The target was a cold-shock protein from Hyphomicrobiales.

Target sequence: MQPYSARAPAAVTPHGIFIQPDDGGADVFVHISAVERAGLRGLNDGQKIKYEIVQDRRSGKSSADNLSVD

Starting nanobody (numbered sequentially, like the target): QVQLVESGGGSVQAGGSLRLSCAASGQTSSIKTMGWFRQAPGKEREGVAALFVKFQTAYYADSVKGRFTVSLDNAKNTVYLQMNSLKPEDTALYYCAAATQYLLRMLGPEDYAYWGQGTQVTVSA

The predicted pose of the binder on its target:
Amino acid sequence: MQPYSARAPAAVTPHGIFIQPDDGGADVFVHISAVERAGLRGLNDGQKIKYEIVQDRRSGKSSADNLSVD
Amino acid sequence: QVQLVESGGGSVQAGGSLRLSCAASGQTSSIKTMGWFRQAPGKEREGVAALFVKFQTAYYADSVKGRFTVSLDNAKNTVYLQMNSLKPEDTALYYCAAATQYLLRMLGPEDYAYWGQGTQVTVSA
Repeated sequence: MQPYSARAPAAVTPHGIFIQPDDGGADVFVHISAVERAGLRGLNDGQKIKYEIVQDRRSGKSSADNLSVD
Repeated sequence: QVQLVESGGGSVQAGGSLRLSCAASGQTSSIKTMGWFRQAPGKEREGVAALFVKFQTAYYADSVKGRFTVSLDNAKNTVYLQMNSLKPEDTALYYCAAATQYLLRMLGPEDYAYWGQGTQVTVSA
């Protein structure tokens, strides 16, 4: 079960992408490795993505992970 | 469908510059990723530079960083590769490629759907 949904990409960097949550919150960062782990080779414009928020315990920074697409 | 036509290839002395063009036609609004690739005789095709069209975020192979620049002219549906400080090892047939998705492996040729016929670049010592 995926607790969050978003549209991708909102922005693109060499290390990952920003996605725009459907609930209207701030853009969320997704590391490129998380996109690859989801089996994605590319994203459509406005791609709908389901995701979970994970937190790096050392830095306290949050990112999206465990992505899936319908 | 998308058609791609490269131009601007030629011969130049080492240290020189060339600007390649890739003119896109057809359903050009569907293009999300554009890439430049090259293939020298006896070698595999390799990614040189690529960009996401909407964001104009560019990526480069390490061998060309600081020397090559990819850019976009939306009014002409044309992507350019400015090649400076050319070396003999840059000699190759250069291809333009396009995809309708934002590709994760922008310098890998496997996911690009549309290809030009190539333009030859020759750099003499």

Every structure and outcome here reflects a model's prediction of the interface, and none was measured in a lab.

## Round 1: E110K

The CDR3 mutation E110K left predicted affinity about the same, and the working design was unchanged. The binder's Glu110 had only grazed the target's Arg41. Lysine made fuller contact but brought two positive charges together, so added packing and repulsion may have cancelled.

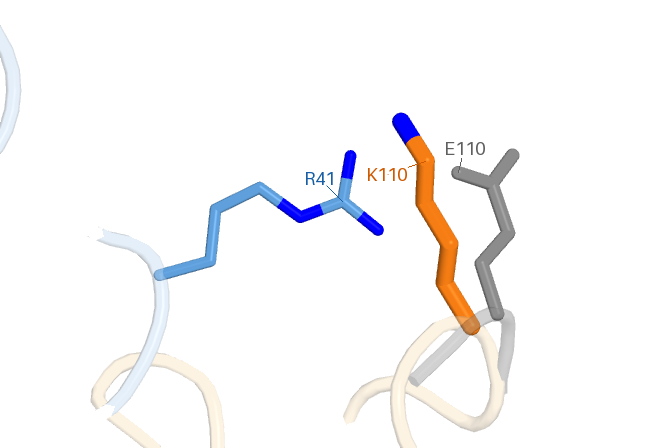
E110K beside the target's Arg41, with the old side chain gray, the new one orange and target residues blue. Here and below, any dashes link polar atoms that lie close in one sampled model; the text counts only contacts that most of the models share.

## Round 2: M106G

With M106G in CDR3, computed binding went up, and this became the working design. Neither methionine nor glycine kept in contact with the target, so contacts did not explain the gain. Glycine permits unusual backbone angles and may have helped the loop settle.

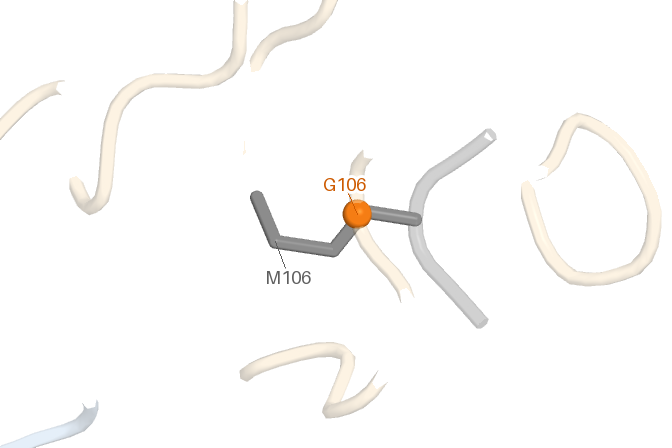
M106G, with no target residue near enough to draw.

## Round 3: F55M

F55M in CDR2 was predicted to be very damaging and was discarded. The binder's Phe55 had lain across the target's Pro9, Ala10 and Ala11, whereas methionine reached only Ala11. The binder's Lys54 also lost its salt bridge to the target's Asp45, although its Thr57 gained a hydrogen bond to the target's Val12 backbone. A flat ring probably covered these small nonpolar residues better than a flexible chain.

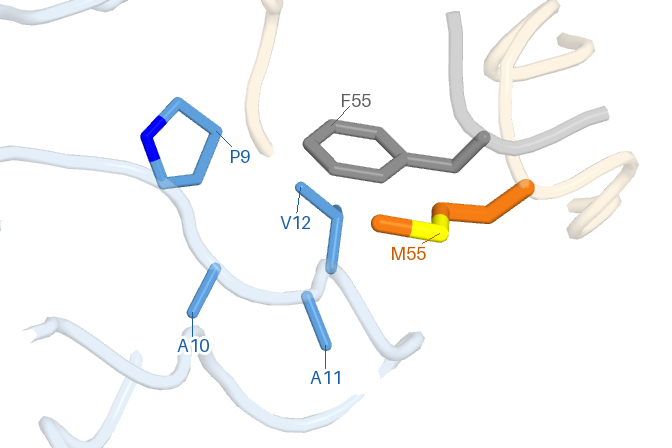
F55M against target residues Pro9 to Val12.

## Round 4: F55V, Q101Y, D111Y

Together, F55V, Q101Y and D111Y made the nanobody far less likely to bind, by the model, and were dropped. The complex could not be placed reliably. Previously, the binder's Phe55 had covered the target's Pro9 to Ala11, while in CDR3 its Gln101 had hydrogen-bonded to the target's Asn44 and its Asp111 had paired with the target's Arg41. Blame could not be divided among the mutations.

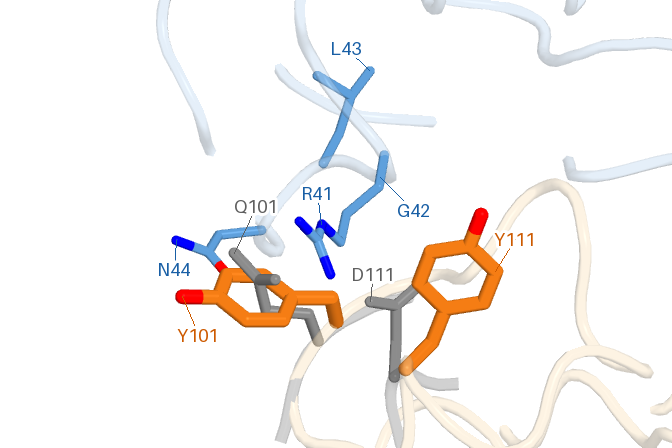
Q101Y and D111Y near target residues Arg41 to Asn44.

## Round 5: K32R

K32R in CDR1 was predicted to be tolerated, with no real gain, and was not kept. Arginine rested against the target's Asp45, which lysine had only brushed. It preserved the positive charge beside that acid, but the closer contact apparently added little.

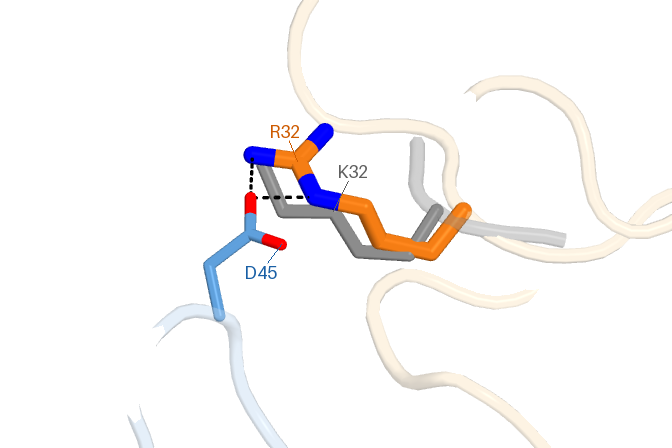
K32R beside the target's Asp45.

## Round 6: F52R

Predicted affinity was higher with F52R in CDR2, which joined the working design. Arginine touched the target's Val12 as phenylalanine had, and the binder's Thr57 gained a hydrogen bond to the Val12 backbone. Meanwhile, the binder's Gln101 drew away from the target's Gly42, and its Tyr102 lost contact with the target's Asn44 and a hydrogen bond to Asp45. The Thr57 bond may have helped, though it had not rescued F55M.

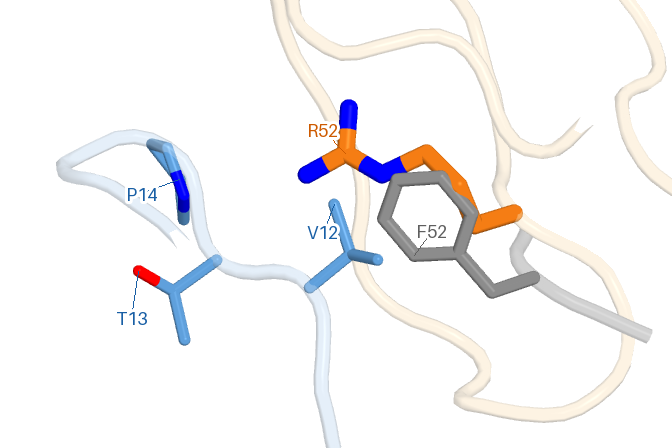
F52R near the target's Val12, Thr13 and Pro14.

## Round 7: G108Y

Computed binding hardly moved with G108Y in CDR3, so the working design stood. Tyrosine reached the target's Arg41, where glycine had made no lasting contact, and the binder's Glu110 formed a salt bridge with that same arginine. Extra contacts there did not guarantee a gain.

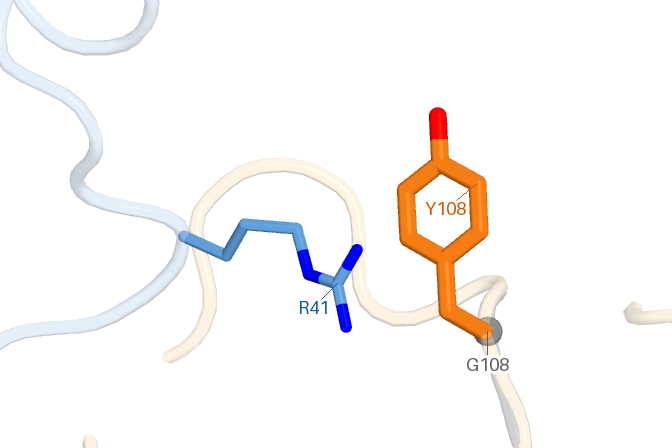
G108Y beside the target's Arg41.

## Round 8: L104W, R105Y, D111E

The CDR3 combination L104W, R105Y and D111E sent computed binding sharply down and was rejected. No dependable binding arrangement emerged. The binder's Leu104 had nestled against the target's Ile32, Val35 and Arg41, with a backbone hydrogen bond to Arg41. Its Arg105 and Asp111 had formed salt bridges with the target's Glu36 and Arg41, respectively. Crowding by tryptophan and the loss of a positive charge were both plausible causes, but neither was isolated.

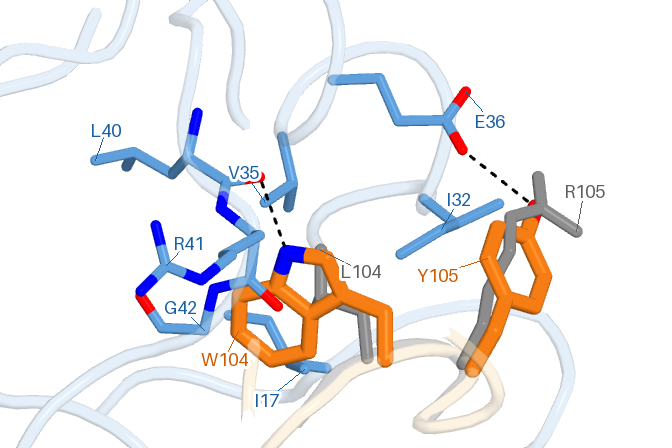
L104W and R105Y among target residues including Ile32, Val35, Glu36 and Arg41.

## Round 9: L107F

L107F in CDR3 lowered predicted affinity and was set aside. Neither side chain held a contact with the target, and the binder's Tyr59 actually gained one with the target's Ile32. The contacts left the loss unexplained, though the larger ring may have disturbed the loop.

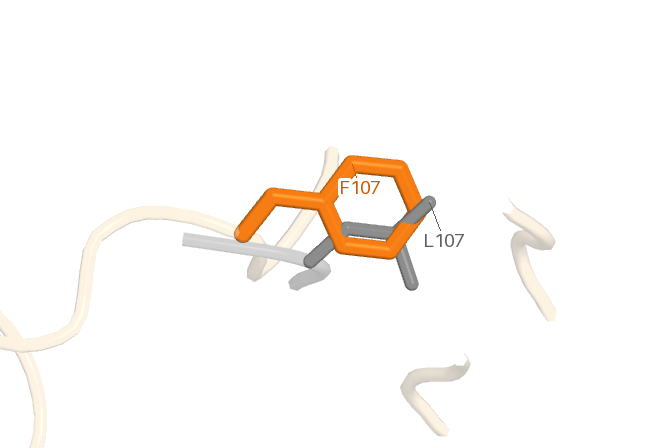
L107F, with no target residue within drawing range.

## Round 10: R52G, F55K, Q101T

R52G, F55K and Q101T were predicted to be severely damaging as a set and were not carried forward. The model found no convincing placement for the binder. Its Arg52 and Phe55 had covered the target's Pro9 to Val12 stretch, and its Gln101 had met the target's Leu43 and Asn44. Removing one side chain, putting a charge by a nonpolar surface and shortening a hydrogen-bonding residue could each have contributed.

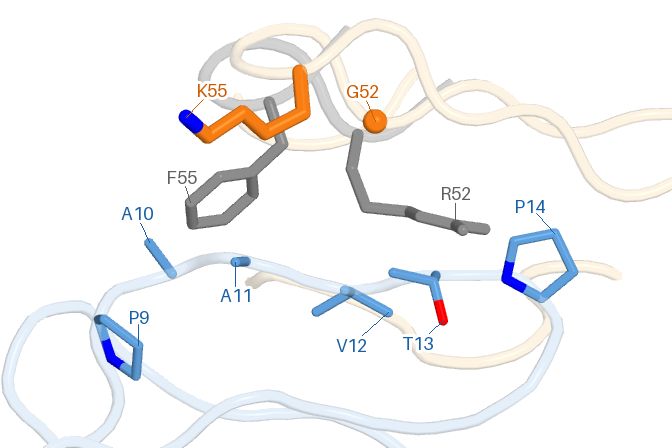
F55K and R52G along target residues Pro9 to Pro14.

## Round 11: L103V

After L103V in CDR3, predicted affinity was much lower, and leucine was retained. The binder's Leu103 had only skimmed the target's Val12, Arg41 and Gly42, and valine no longer reached Val12. Nearby contacts shifted both ways, including a new salt bridge from the binder's Glu110 to the target's Arg41. These small changes hardly explained such a loss. Valine branches close to the backbone and may have altered the loop's shape.

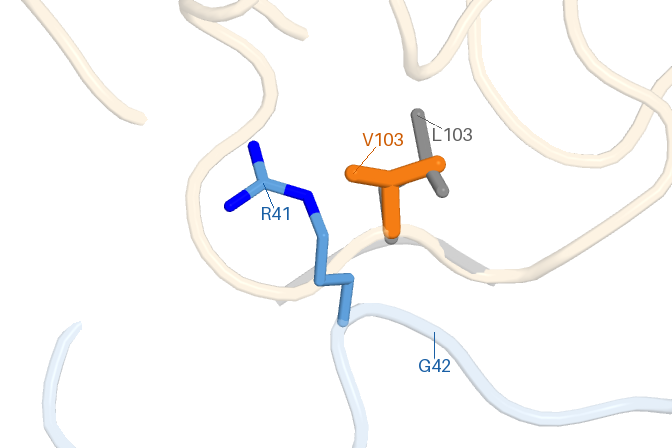
L103V near the target's Arg41 and Gly42.

## Round 12: R105G

R105G in CDR3 drove computed binding far down and was abandoned. The binder's Arg105 had leaned on the target's Ile32 and formed a salt bridge with Glu36, while glycine merely brushed Arg41. Despite small gains elsewhere, the binder's Leu104 also lost the target's Ile32, and its Tyr59 lost the target's Pro14. The long, positive side chain probably secured the loop against the target's helix.

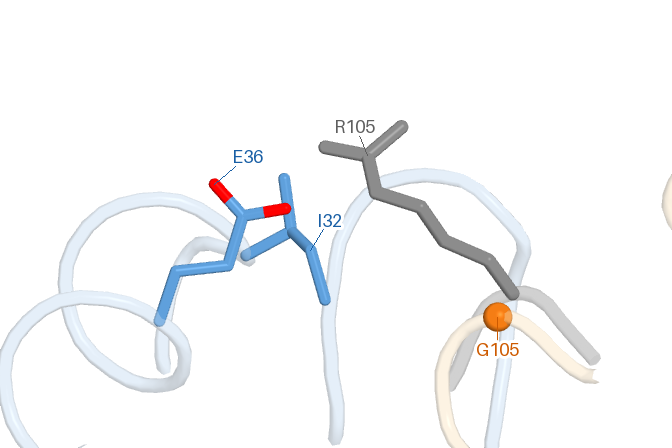
R105G beside the target's Ile32 and Glu36.

## Round 13: Q101H

By the model, Q101H in CDR3 made binding much less likely, so glutamine stayed. Histidine preserved both the contact with the target's Leu43 and the hydrogen bond to Asn44. The binder's Lys32 and Tyr102 even gained polar interactions with the target's Asp45. Nothing in these contacts accounted for the drop, a reminder that a hydrogen bond alone does not establish a good fit.

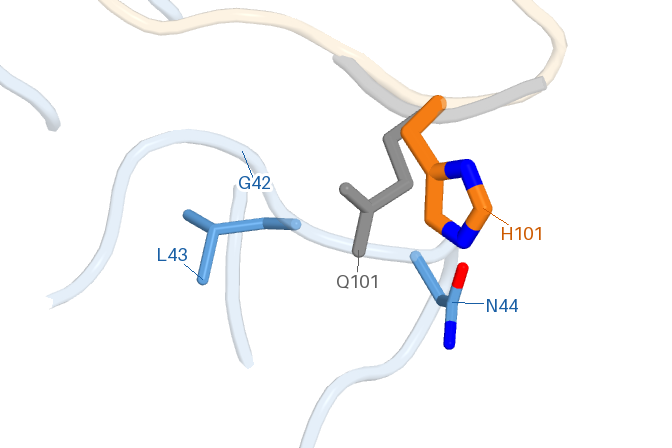
Q101H against the target's Gly42, Leu43 and Asn44.

## Round 14: R52Y, F55Y, R105I

Predicted affinity fell steeply with R52Y, F55Y and R105I, and none was adopted. The binder's Tyr52 still met the target's Val12, and its Tyr55 still covered the target's Pro9 to Val12, adding a hydrogen bond to the Pro9 backbone. Its Ile105, however, lost arginine's contacts with the target's Ile32 and Glu36. Given R105G, that was a likely cause, although the tyrosines were not tested separately.

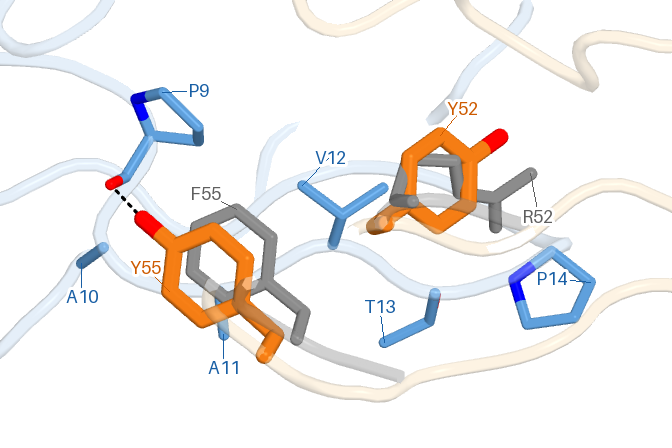
F55Y and R52Y along target residues Pro9 to Pro14.

## Round 15: K32I, F55L, Y102H

Combining K32I, F55L and Y102H brought computed binding down heavily, and the working design was kept. The modelled complex was too uncertain to read. Beforehand, the binder's Lys32 had grazed the target's Asp45, and its Phe55 had covered the target's Pro9 to Val12. Its Tyr102, in CDR3, had spanned the target's Pro9 and Asp45 while bonding backbone to backbone with Leu43. Shrinking both aromatic residues may have left Pro9 poorly covered.

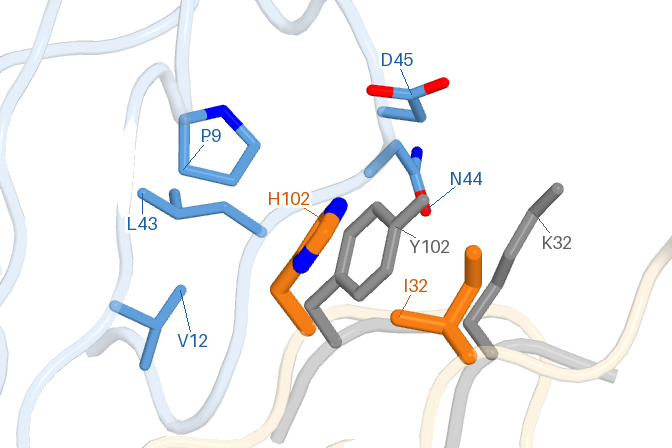
Y102H and K32I near the target's Pro9, Val12 and Leu43 to Asp45.

## Round 16: Y59W

Y59W in CDR2 left the nanobody less likely to bind, by the model, and was not retained. Tryptophan kept tyrosine's contact with the target's Pro14 and extended to Ile32. The broader contact did not explain the decline, though the bulkier ring may have fitted awkwardly.

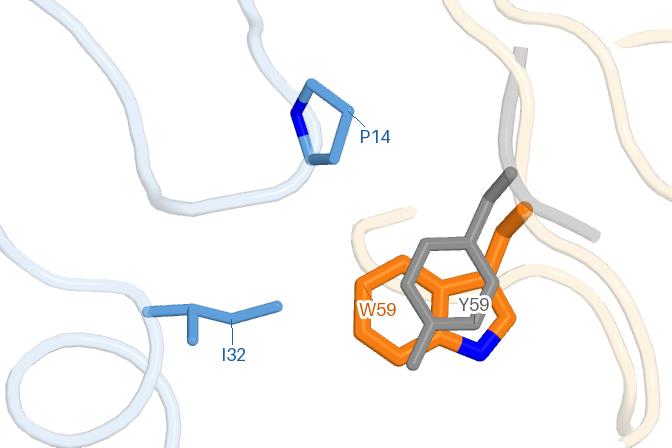
Y59W by the target's Pro14 and Ile32.

## Round 17: R52I, Q56G, A58T

The CDR2 mutations R52I, Q56G and A58T were predicted to be advantageous and entered the working design together. Their own contacts changed little: binder position 52 still met the target's Val12, position 56 stayed clear, and position 58 still grazed the target's Pro14. However, the binder's Thr57 now lay against the target's Thr13 and Pro14, while its Arg105 and Asp111 lost some packing. CDR2 may have seated better along the target's strand, but no single mutation could be credited.

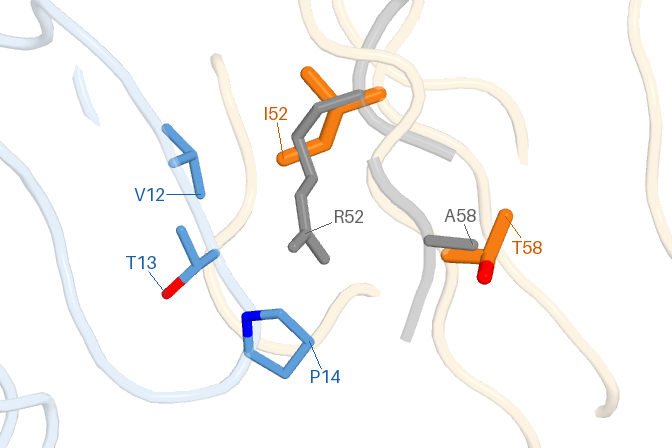
R52I and A58T near the target's Val12, Thr13 and Pro14.

## Round 18: Y102F, L104G, E110N

With Y102F, L104G and E110N in CDR3, predicted affinity was far lower, and the set was discarded. The model could not settle on a bound arrangement. The binder's Tyr102 had hydrogen-bonded to the target's Asp45, its Leu104 had fitted against the target's Ile32, Val35, Leu40 and Arg41, and its Glu110 had paired with Arg41. A hydroxyl, a hydrophobic anchor and a charge disappeared at once, so their separate costs remained unknown.

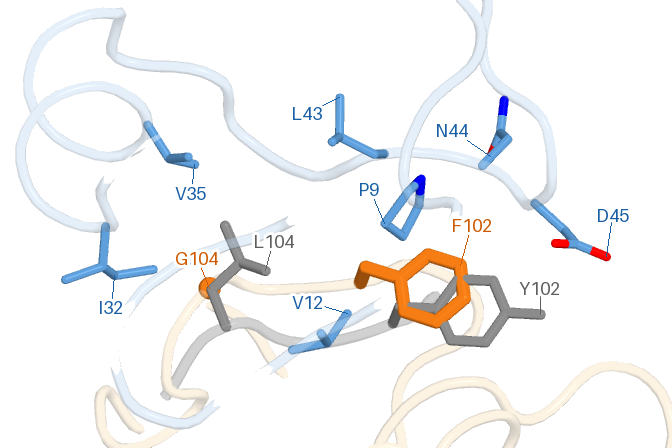
Y102F and L104G near target residues including Pro9, Ile32, Val35 and Asp45.

## Round 19: F55L

On its own, F55L in CDR2 was predicted to be highly damaging, and phenylalanine remained. Leucine kept contact with the target's Ala11 and Val12 but lost Pro9 and Ala10, while the binder's Lys32 gained contact with the target's Asp45. As with methionine, hydrophobicity alone seemed insufficient without the ring's reach.

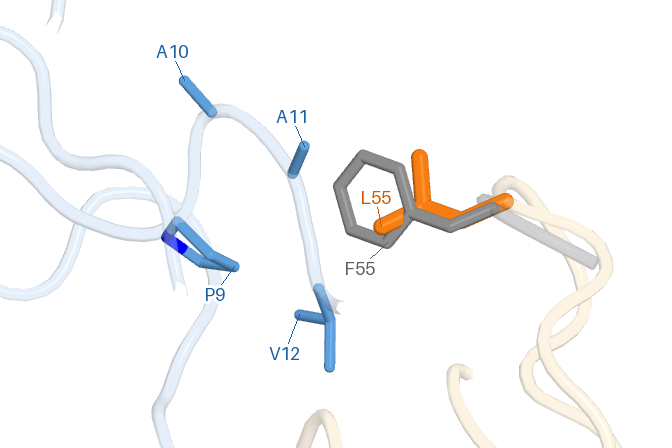
F55L against target residues Pro9 to Val12.

## The final design

The best design came from round 17 and carried F52I, Q56G, A58T and M106G relative to the start. Its predicted affinity was much higher, and its interface was modelled with confidence.

Final sequence: QVQLVESGGGSVQAGGSLRLSCAASGQTSSIKTMGWFRQAPGKEREGVAALIVKFGTTYYADSVKGRFTVSLDNAKNTVYLQMNSLKPEDTALYYCAAATQYLLRGLGPEDYAYWGQGTQVTVSA

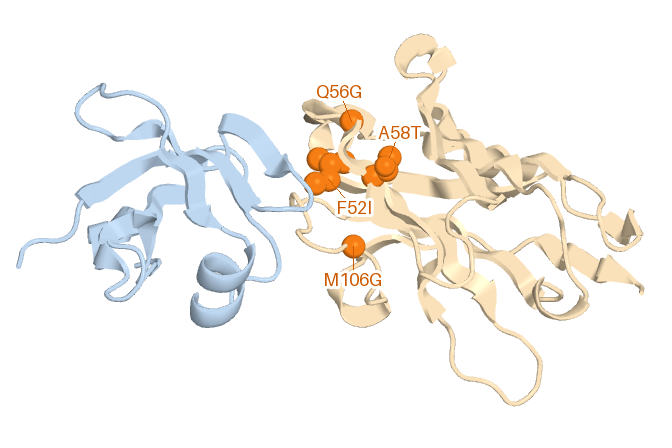
The final complex, with the target pale blue, the binder pale orange and side chains differing from the start as orange spheres.

## What this target wants

Along the target's Pro9 to Pro14 stretch, the predictions favored phenylalanine at binder position 55, with Thr57 bonding to the target's Val12 backbone and Tyr59 resting on the target's Pro14. Binder position 52 was more permissive, accepting arginine or, alongside other mutations, isoleucine.

In CDR3, they favored glycine at 106, leucine at 103, glutamine at 101 facing the target's Asn44, and arginine at 105 facing the target's Glu36. The binder's Tyr102 and Leu104 supplied backbone hydrogen bonds and broad packing, and its Glu110 and Asp111 paired with the target's Arg41. Tyr102, Leu104 and Asp111 were only changed in combinations, so their individual importance was less certain, and Glu110 had tolerated lysine early on.

The predictions argued against nonaromatic residues at binder position 55, removing Arg105, enlarging Tyr59 or Leu107, and assuming that conservative swaps at 101 or 103 were safe. Added contacts with the target's Arg41 or Asp45 did not by themselves raise computed binding.